Client: The target is the IrrE N-terminal-like domain-containing protein from Alphaproteobacteria, possibly one domain of it, and the binder is a 66-residue minibinder.
Target sequence: MRETMMVAALARMPTSPRFPGETADSALEVIRRHQSAAPVDVGALARDLGINVYQDDLGRHVSGVLRRDEEIGGDSGYAIIVNSAHPPARKRFTVAHEIAHFVLHRGKAASGIEDDEFYRCLSNELEREANRYAAEILMPWPLVNRLQDDGKTELGTLSKALGVSKQALAIRLGLPYDQDWS
Starting binder sequence, the first reference: MKKYLVRIPDSKGKLHEVEATIEPLKGDPNTFIVSYNSPELNMEVLIKLSLDTDNAEDVVEYLRSQ

Co-folded model of the target and the binder:
């Protein structure tokens, strides 16, 4: 399947994203407000959700963290710290991923409670959910479709316009992507 | 809100000239929150900078002198 995804995918919304606490309308409204132009400014989006986004060196094994922090947190009391050493597209995805945790998982991620086997399995599902939501933030179908209509029809140019990796975009589009490429 | 033209390094150490706001951190007058739009990241980002000063103009000079 080498052709562009079908037009029928253009207007499809994901089934109900979950928004813990407040109504889904308020968080979704903030997210959509920031998705009118590529690349999505996930820093400004986070700020409008009450989250301050920082860069810092987190070592080799940590991409980012979402934490409650009275000193540096935004209006919500939360901050995202993204690893300054990572490539730009990875940093952007990490920020979107942590926004997803804020919107969907805030009570669980903020507690920091160590898990047993049950919570370890639940944690994996939460991470998959956060990745799906991050893709919705960075690559909303209306924006993707508009960029393709504007002539950005190749994986490289479209991913660059969206500020995401080719792999992330390929997954979003349902395309095979050869991971042997670097 | 006043914006300053300053120089901020990216992940490779390359300096970018950006417009930034510089605000003292509440409760710590020697620490400043510098907010700018990162050309590398195409997004708004903050950095926390502690200097032996309580004056934002000194922070601007520091960032310009890099």
């Amino acid at each position: 399947m080498r052709e562009t995804m079908m037009v029928a995918a253009l207007a499809r919304m994901p089934t109900s994203p979950r928004f813990p606490g407040e109504t889904a309308d308020s968080a979704l409204e903030v997210i959509r407000r920031h998705q009118s132009a590529a690349p999505v400014d996930v820093g400004a989006l986070a700020r409008d959700l009450g989250i301050n986004v920082y860069q810092d060196d987190l070592g080799r094994h940590v991409s980012g963290v979402l934490r409650r922090d009275e000193e540096i947190g935004g209006d919500s009391g939360y901050a995202i710290i993204v690893n300054s050493a990572h490539p730009p597209a990875r940093k952007r995805f990490t920020v979107a991923h942590e926004i997803a945790h804020f919107v969907l998982h805030r009570g669980k991620a903020a507690s920091g409670i160590e898990d047993d086997e049950f919570y370890r399995c639940l944690s994996n599902e939460l991470e998959r959910e956060a990745n799906r939501y991050a893709a919705e933030i960075l690559m909303p179908w209306p924006l993707v479709n508009r960029l393709q209509d504007d002539g950005k029809t190749e994986l490289g140019t479209l991913s660059k316009a969206l500020g995401v990796s080719k792999q992330a975009l390929a997954i979003r589009l349902g395309l095979p992507y050869d991971q042997d490429w670097s | 809100m006043k914006k300053y033209l300053v120089r901020i390094p990216d992940s490779k150490g390359k300096l970018h000239e950006v417009e930034a706001t510089i605000e003292p951190l509440k409760g710590d007058p020697n620490t400043f929150i510098v907010s700018y739009n990162s050309p590398e990241l195409n997004m708004e980002v903050l950095i926390k900078l502690s200097l032996d000063t309580d004056n934002a103009e000194d922070v601007v000079e520091y960032l310009r002198s890099q």
All structures here are computed, and whether a swap strengthens, weakens or preserves binding is likewise a computed judgement, not a measurement. Round one swaps Glu44 to Pro and Leu46 to Met in the binder. Does the pair make it a better binder?

Consultant: No, a worse one, by prediction. Both residues sit on the binder's strand 4. In the reference, Glu44 forms a salt bridge with the target's Arg47, packs against Gly43 and Ala44, and makes a backbone hydrogen bond to Asp41. Leu46 packs against the target's Asn52, Val53 and Tyr54 and pairs with Val53 backbone to backbone. The model gives no trustworthy placement for the double variant, so its new contacts are unknown. A likely factor is that Pro offers Arg47 neither a charge nor a polar group, but the two swaps can't be separated. The starting design remains the reference.

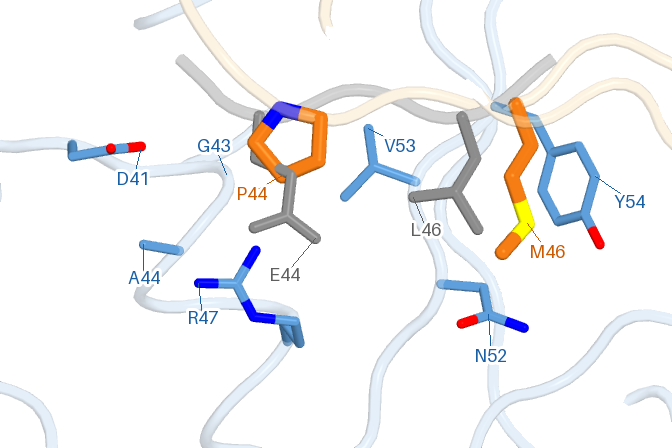
Close-up of Glu44 to Pro and Leu46 to Met, with the old side chains in gray, the new ones in orange and the target's Asp41, Gly43, Ala44, Arg47, Asn52, Val53 and Tyr54 in blue. Here and below, any dashes link polar atoms that lie close in one sampled model; the discussion ignores those that don't recur across predictions.

Client: Round two swaps the binder's Leu25 to Asn. What is the effect on its affinity for the target?

Consultant: Affinity is predicted to decrease. Leu25 lies in a loop, where it packs against the target's Glu71. With Asn there, the predicted complex is too uncertain to read contacts from. Asn is more polar and has less nonpolar surface to lay against the neighboring side chain, which may be why it does less well. Leu25 stays in the reference.

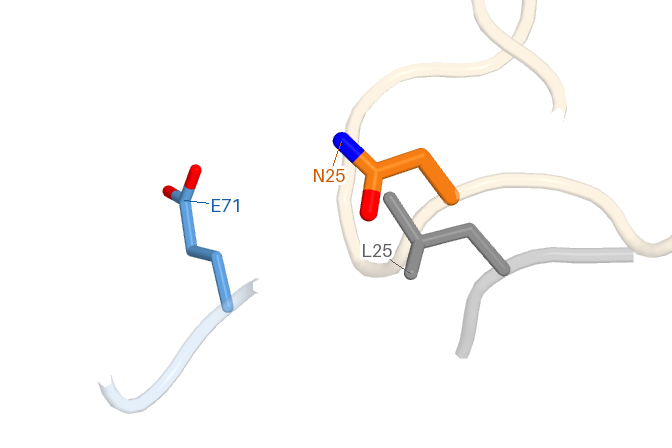
Close-up of Leu25 to Asn, with the target's Glu71.

Client: Round three swaps Leu41 to Arg. How does this variant fare against the target compared with the reference?

Consultant: It is predicted to fare worse. Leu41 is a loop residue just before strand 4. It packs against the target's Pro88 and Lys91, and its backbone hydrogen-bonds to Arg92. The Arg41 variant has no reliably modelled pose. The probable problem is charge: Arg brings a positive group to a spot where the target already presents Lys91 and Arg92. Leu41 stays.

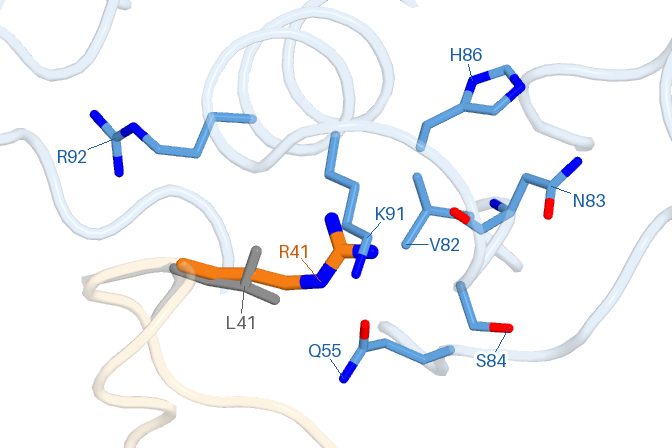
Close-up of Leu41 to Arg, laid onto the earlier design's pose, with the target's Gln55, Val82, Asn83, Ser84, His86, Lys91 and Arg92.

Client: Round four swaps Asn42 to Leu and Leu46 to Met together. What is the expected outcome relative to the reference?

Consultant: Likely improved, and by a large margin. Residue 42, on strand 4, still packs against the target's Pro39 and keeps its backbone hydrogen bond to Arg92. Met46 still packs against Asn52 and Tyr54, though no longer against Val53, and its backbone now pairs with both Val53 and Gln55. The binder's Tyr36 also gains a hydrogen bond to Gln55. One plausible contribution is that a nonpolar side chain suits Pro39 better than Asn's polar one. The swaps came together, so neither earns the credit alone. Leu42 and Met46 both enter the reference.

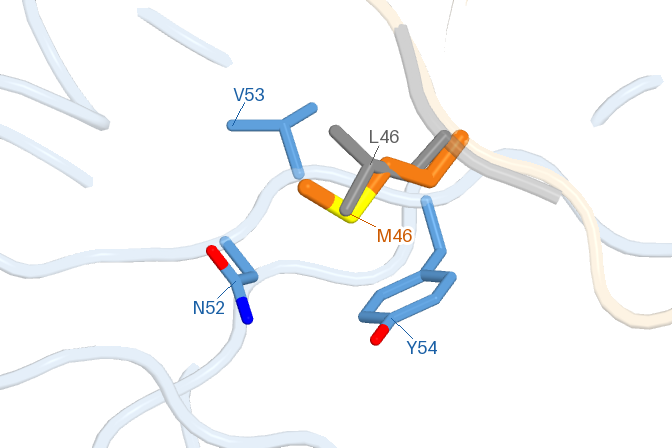
Close-up of Leu46 to Met, with the target's Asn52, Val53 and Tyr54.

Client: Round five swaps Glu40 to Tyr and Leu41 to Lys. Is this variant affinity-enhancing, affinity-reducing or neutral?

Consultant: Affinity-reducing, strongly so in the predictions. These are neighboring loop residues: Glu40 packs against the target's Pro88, and Leu41 covers Pro88 and Lys91 while its backbone bonds to Arg92. No dependable arrangement emerges for the new pair. As with Arg41, a positive Lys41 would face Lys91 and Arg92, which probably hurts, though Tyr40's share is unknown. The reference is unchanged.

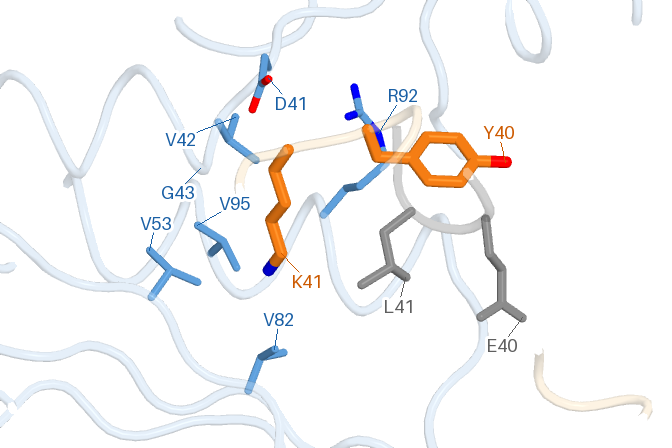
Close-up of Glu40 to Tyr and Leu41 to Lys, laid onto the earlier design's pose, with the target's Asp41, Val42, Gly43, Val53, Val82, Arg92 and Val95.

Client: Round six swaps Asn37 to Tyr. Should it go into the affinity-maturation round?

Consultant: Yes; it is predicted to boost binding. Asn37, on strand 3, makes only marginal contact with the target's Asp41, whereas Tyr37 packs against it. The larger side chain probably just covers more of the target. There is a cost, since Tyr36 loses its hydrogen bond to Gln55, but the predicted balance is still favorable. As a lone swap, it can be credited with the gain. Tyr37 joins the reference.

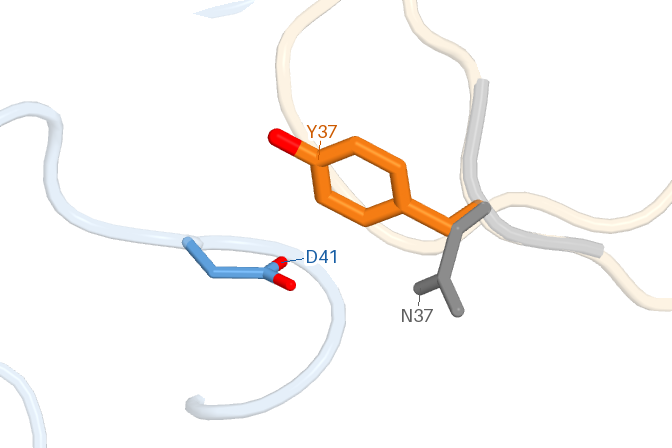
Close-up of Asn37 to Tyr, with the target's Asp41.

Client: Round seven swaps Tyr37 to Val and Lys48 to Phe. Does that make this binder a better binder?

Consultant: No, a much worse one, according to the predictions. Val37 has no lasting contact with the target, so the packing on Asp41 goes. On strand 4, Phe48 keeps Lys48's packing against Tyr54 and adds Ile72, while the binder's Ile47 picks up Gln55. Val is probably too small to replace Tyr at position 37. Still, the contacts don't show how the loss is shared between the swaps. Tyr37 and Lys48 stay.

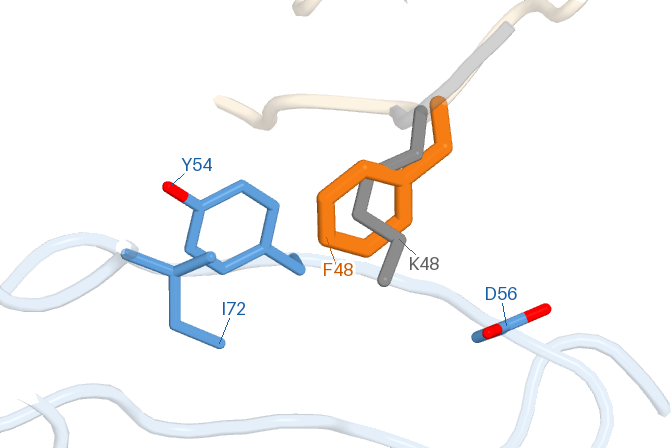
Close-up of Lys48 to Phe, with the target's Tyr54, Asp56 and Ile72.

Client: Round eight swaps Leu41 to Phe. What does it do to the binder's affinity for the target?

Consultant: Affinity is predicted to decrease sharply. Phe41 packs against the same target residues as Leu41 does in this reference, Gln55, Pro88 and Lys91, but the backbone hydrogen bond to Arg92 disappears. Neighbors suffer too: Glu40 leaves Pro88, Met43 leaves Asp41, and Met46 loses its backbone pairing with Gln55. Glu44 gains packing on Arg47. The bulkier ring may be pushing the surrounding binder residues out of place. Leu41 stays.

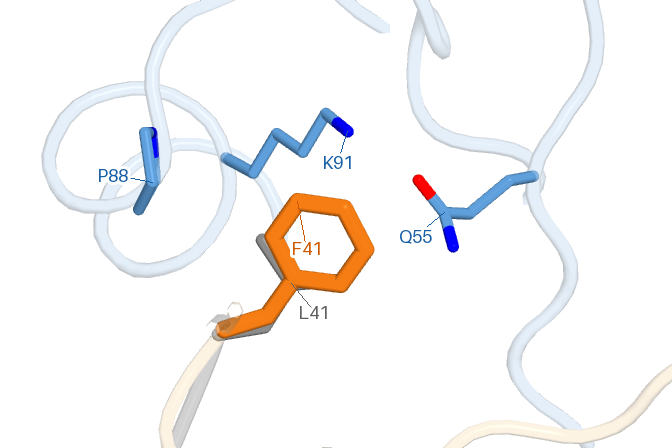
Close-up of Leu41 to Phe, with the target's Gln55, Pro88 and Lys91.

Client: Round nine swaps Tyr36 to Trp and Glu44 to Asp. How does it fare beside the reference?

Consultant: Far worse, by prediction. Tyr36, on strand 3, only grazes the target's Gln55, and Trp36 has no steady contact at all. Asp44 keeps the salt bridge with Arg47 and the backbone hydrogen bond to Asp41, and like Glu44 it sits near Asp41's matching negative charge. It packs on Gly43 and Arg47 but no longer on Ala44, perhaps because it is shorter. Lys48 also loses Tyr54. These changes hardly account for so large a drop, and the swaps can't be told apart. The reference stands.

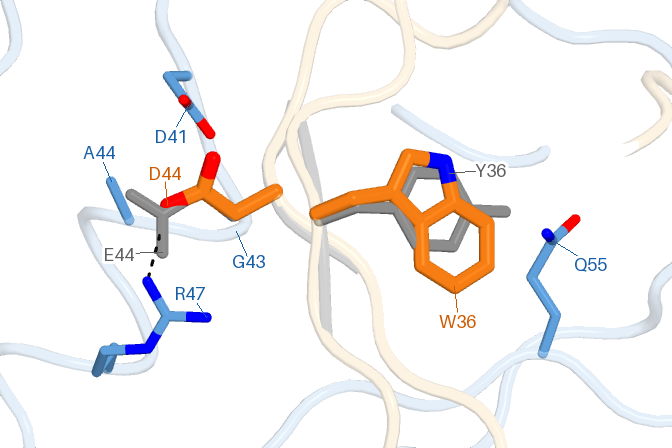
Close-up of Tyr36 to Trp and Glu44 to Asp, with the target's Asp41, Gly43, Ala44, Arg47 and Gln55.

Client: Round ten swaps Gly27 to Ser and Leu42 to Ala. What is the expected binding outcome against the reference?

Consultant: Likely improved. Gly27 sits in a loop without steady contact with the target. Ser27 makes two hydrogen bonds to the target's Glu71, one through its backbone and one through its side chain. Ala42 keeps both of Leu42's contacts, the packing on Pro39 and the backbone hydrogen bond to Arg92. Ser's polar hydroxyl, which Gly lacks, plausibly helps beside an acidic residue, but the pair shares the credit. Ser27 and Ala42 enter the reference.

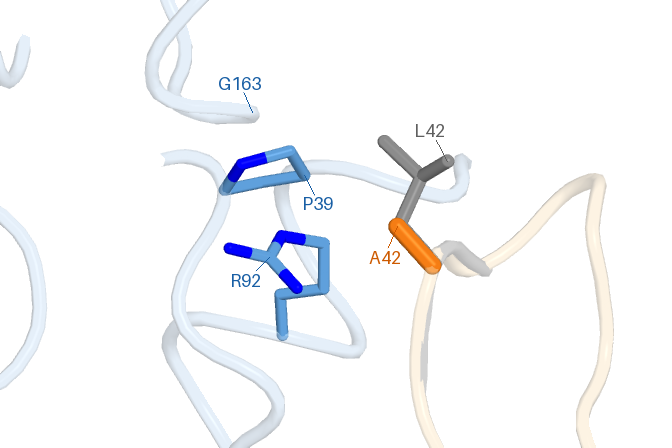
Close-up of Leu42 to Ala, with the target's Pro39, Arg92 and Gly163.

Client: Round eleven swaps Tyr37 to Glu and Leu41 to Trp. Affinity-enhancing, affinity-reducing or neutral?

Consultant: Affinity-reducing, and heavily, in the predictions. In this reference Tyr37 touches Asp41 only lightly, while Leu41 packs on Pro88 and Lys91 and bonds to Arg92 through its backbone. The variant's pose is too unsure to interpret. Glu37 would bring a negative charge toward the target's negative Asp41, a likely handicap, and Trp41 is another bulky aromatic where Phe already fares badly. Which matters more is unresolved. Both original residues stay.

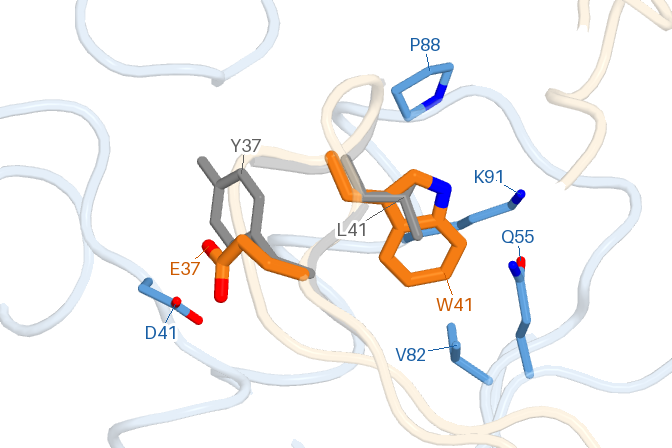
Close-up of Tyr37 to Glu and Leu41 to Trp, laid onto the earlier design's pose, with the target's Asp41, Gln55, Val82, Pro88 and Lys91.

Client: Round twelve swaps Leu25 to Lys and Glu44 to Ile. Should the pair go into the affinity-maturation round?

Consultant: No; it is predicted to undermine binding badly. Lys25 still packs against Glu71. Ile44 keeps the backbone hydrogen bond to Asp41 and the packing on Gly43 and Ala44, but the salt bridge with Arg47 is gone. Leu41 gains contact with Gln55. The likeliest weakness is that nonpolar Ile gives Arg47 no polar partner, though Lys25 may contribute. Leu25 and Glu44 stay.

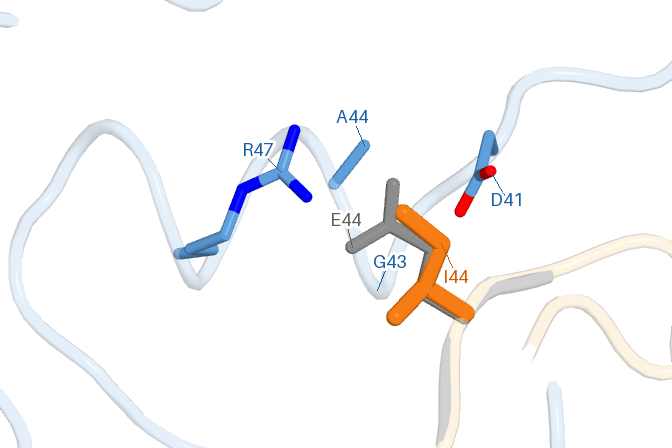
Close-up of Glu44 to Ile, with the target's Asp41, Gly43, Ala44 and Arg47.

Client: Round thirteen swaps Met43 to Leu. Does this make the binder a better one?

Consultant: No, a far worse one, by prediction. Met43, on strand 4, packs against the target's Asp41, Val42 and Val95. With Leu43, the model can't place the binder with any assurance. Both side chains are nonpolar, so polarity isn't the issue; Leu's shorter, branched shape may fill the space less well. That is a tentative reading, as no contacts are available to test it. Met43 stays.

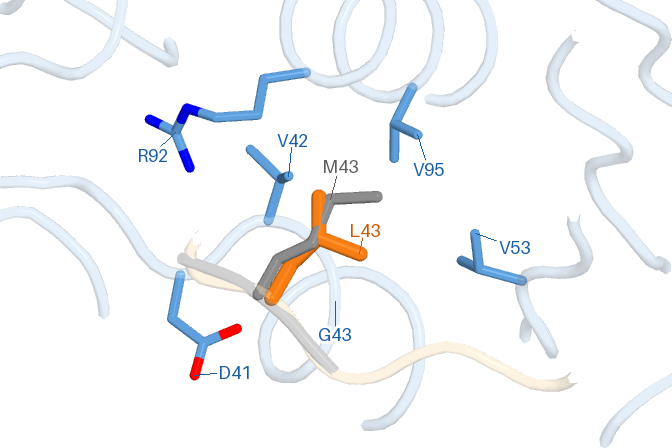
Close-up of Met43 to Leu, with the target's Asp41, Val42, Gly43, Val53, Arg92 and Val95.

Client: Round fourteen swaps Leu41 to Ile and Glu44 to Gln. What is the effect on affinity for the target?

Consultant: No discernible effect is predicted. Ile41 packs on Lys91 and Arg92, but gives up Pro88 and the backbone hydrogen bond to Arg92. Gln44 keeps its backbone bond to Asp41 and its packing on Gly43 and Ala44, and loses the salt bridge with Arg47. Being neutral, Gln also removes a negative charge from beside Asp41, which may offset some of what is lost. With no gain, the reference keeps Leu41 and Glu44.

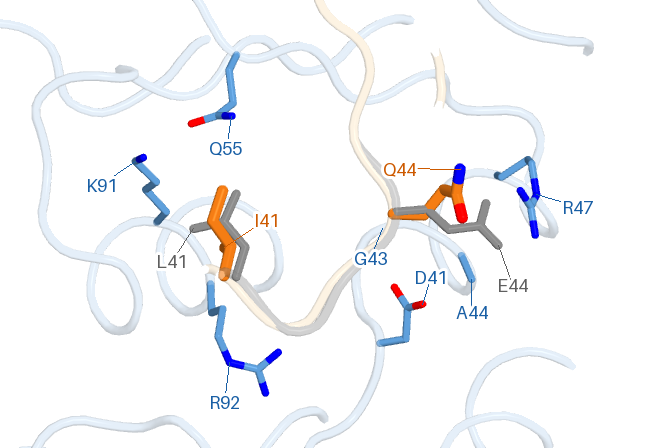
Close-up of Leu41 to Ile and Glu44 to Gln, with the target's Asp41, Gly43, Ala44, Arg47, Gln55, Lys91 and Arg92.

Client: Round fifteen swaps Ala42 to Gly. How does it fare compared with the reference?

Consultant: It is predicted to fare worse. Gly42 retains the backbone hydrogen bond to Arg92 but loses the packing on Pro39. That fits simple chemistry: Gly has no side chain to set against the proline. Ala42 stays.

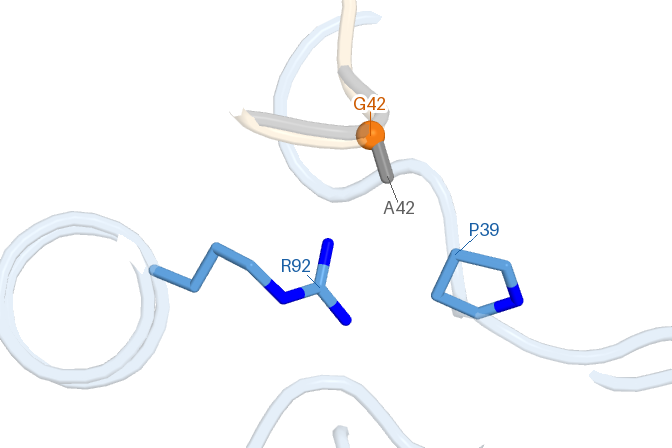
Close-up of Ala42 to Gly, with the target's Pro39 and Arg92.

Client: Round sixteen swaps Glu40 to Val and Leu41 to Asp. What is the expected outcome relative to the reference?

Consultant: Likely comparable. Val40 has only a slight touch on Pro88. Asp41 loses Pro88 and the backbone bond to Arg92, but forms a salt bridge with Lys91, as opposite charges can. Met43 shifts from Asp41 toward Lys91 and Arg92, and Val45 lets go of Tyr54 and Gln55. The new charge pairing may compensate for the lost packing. The reference is not replaced.

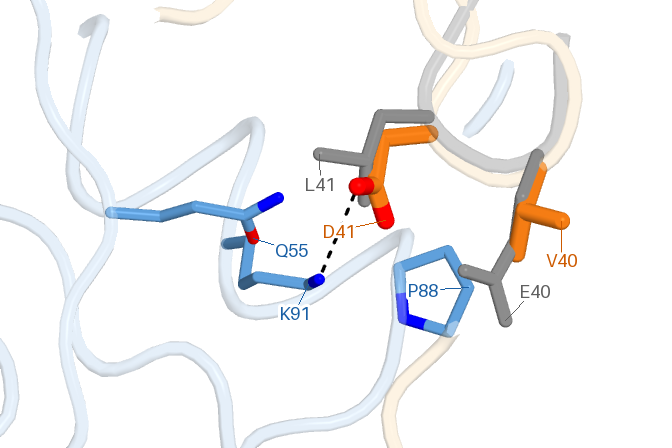
Close-up of Glu40 to Val and Leu41 to Asp, with the target's Gln55, Pro88 and Lys91.

Client: Which design is best overall, then?

Consultant: The reference that emerges from round ten, carrying Ser27, Tyr37, Ala42 and Met46. It is predicted to bind far better than the starting design, and its modelled interface is confident.
Final binder sequence: MKKYLVRIPDSKGKLHEVEATIEPLKSDPNTFIVSYYSPELAMEVMIKLSLDTDNAEDVVEYLRSQ

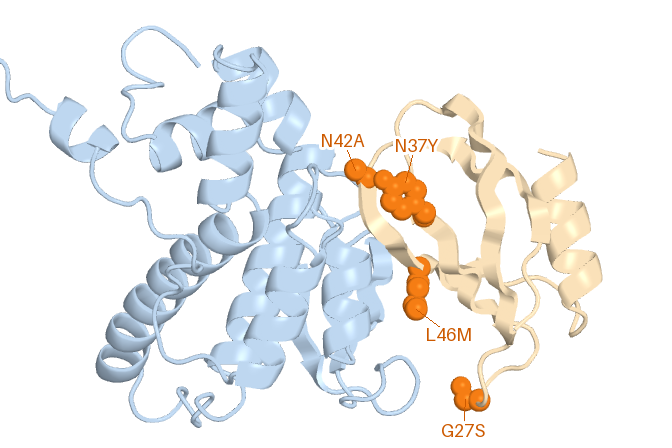
The whole final complex, with the target in pale blue, the binder in pale orange and the side chains that differ from the start as orange spheres.

Client: What does this target want from a binder?

Consultant: The predictions favor a strand, residues 42 to 48, with supporting loops. Position 42 wants a small nonpolar side chain against Pro39: Ala serves, and Gly gives too little. Position 43 wants Met, since even Leu is predicted to cost a great deal. Position 44 favors Glu, facing Arg47; Gln holds level in a pair, while Pro, Asp and Ile appear only in losing pairs. Met46 arrives in a winning pair, so its own value is unproven.

At position 41, the predictions favor Leu and warn against positive charge near Lys91 and Arg92, and against large aromatics. Ile and Asp hold level, but only alongside other swaps. Tyr37 helps on its own, and Val or Glu there appears only in losing pairs. Around Glu71, keep Leu25 rather than Asn; Ser27 looks useful, though its gain is shared with Ala42. Above all, extra contacts don't guarantee a better prediction, as the Phe48 round shows.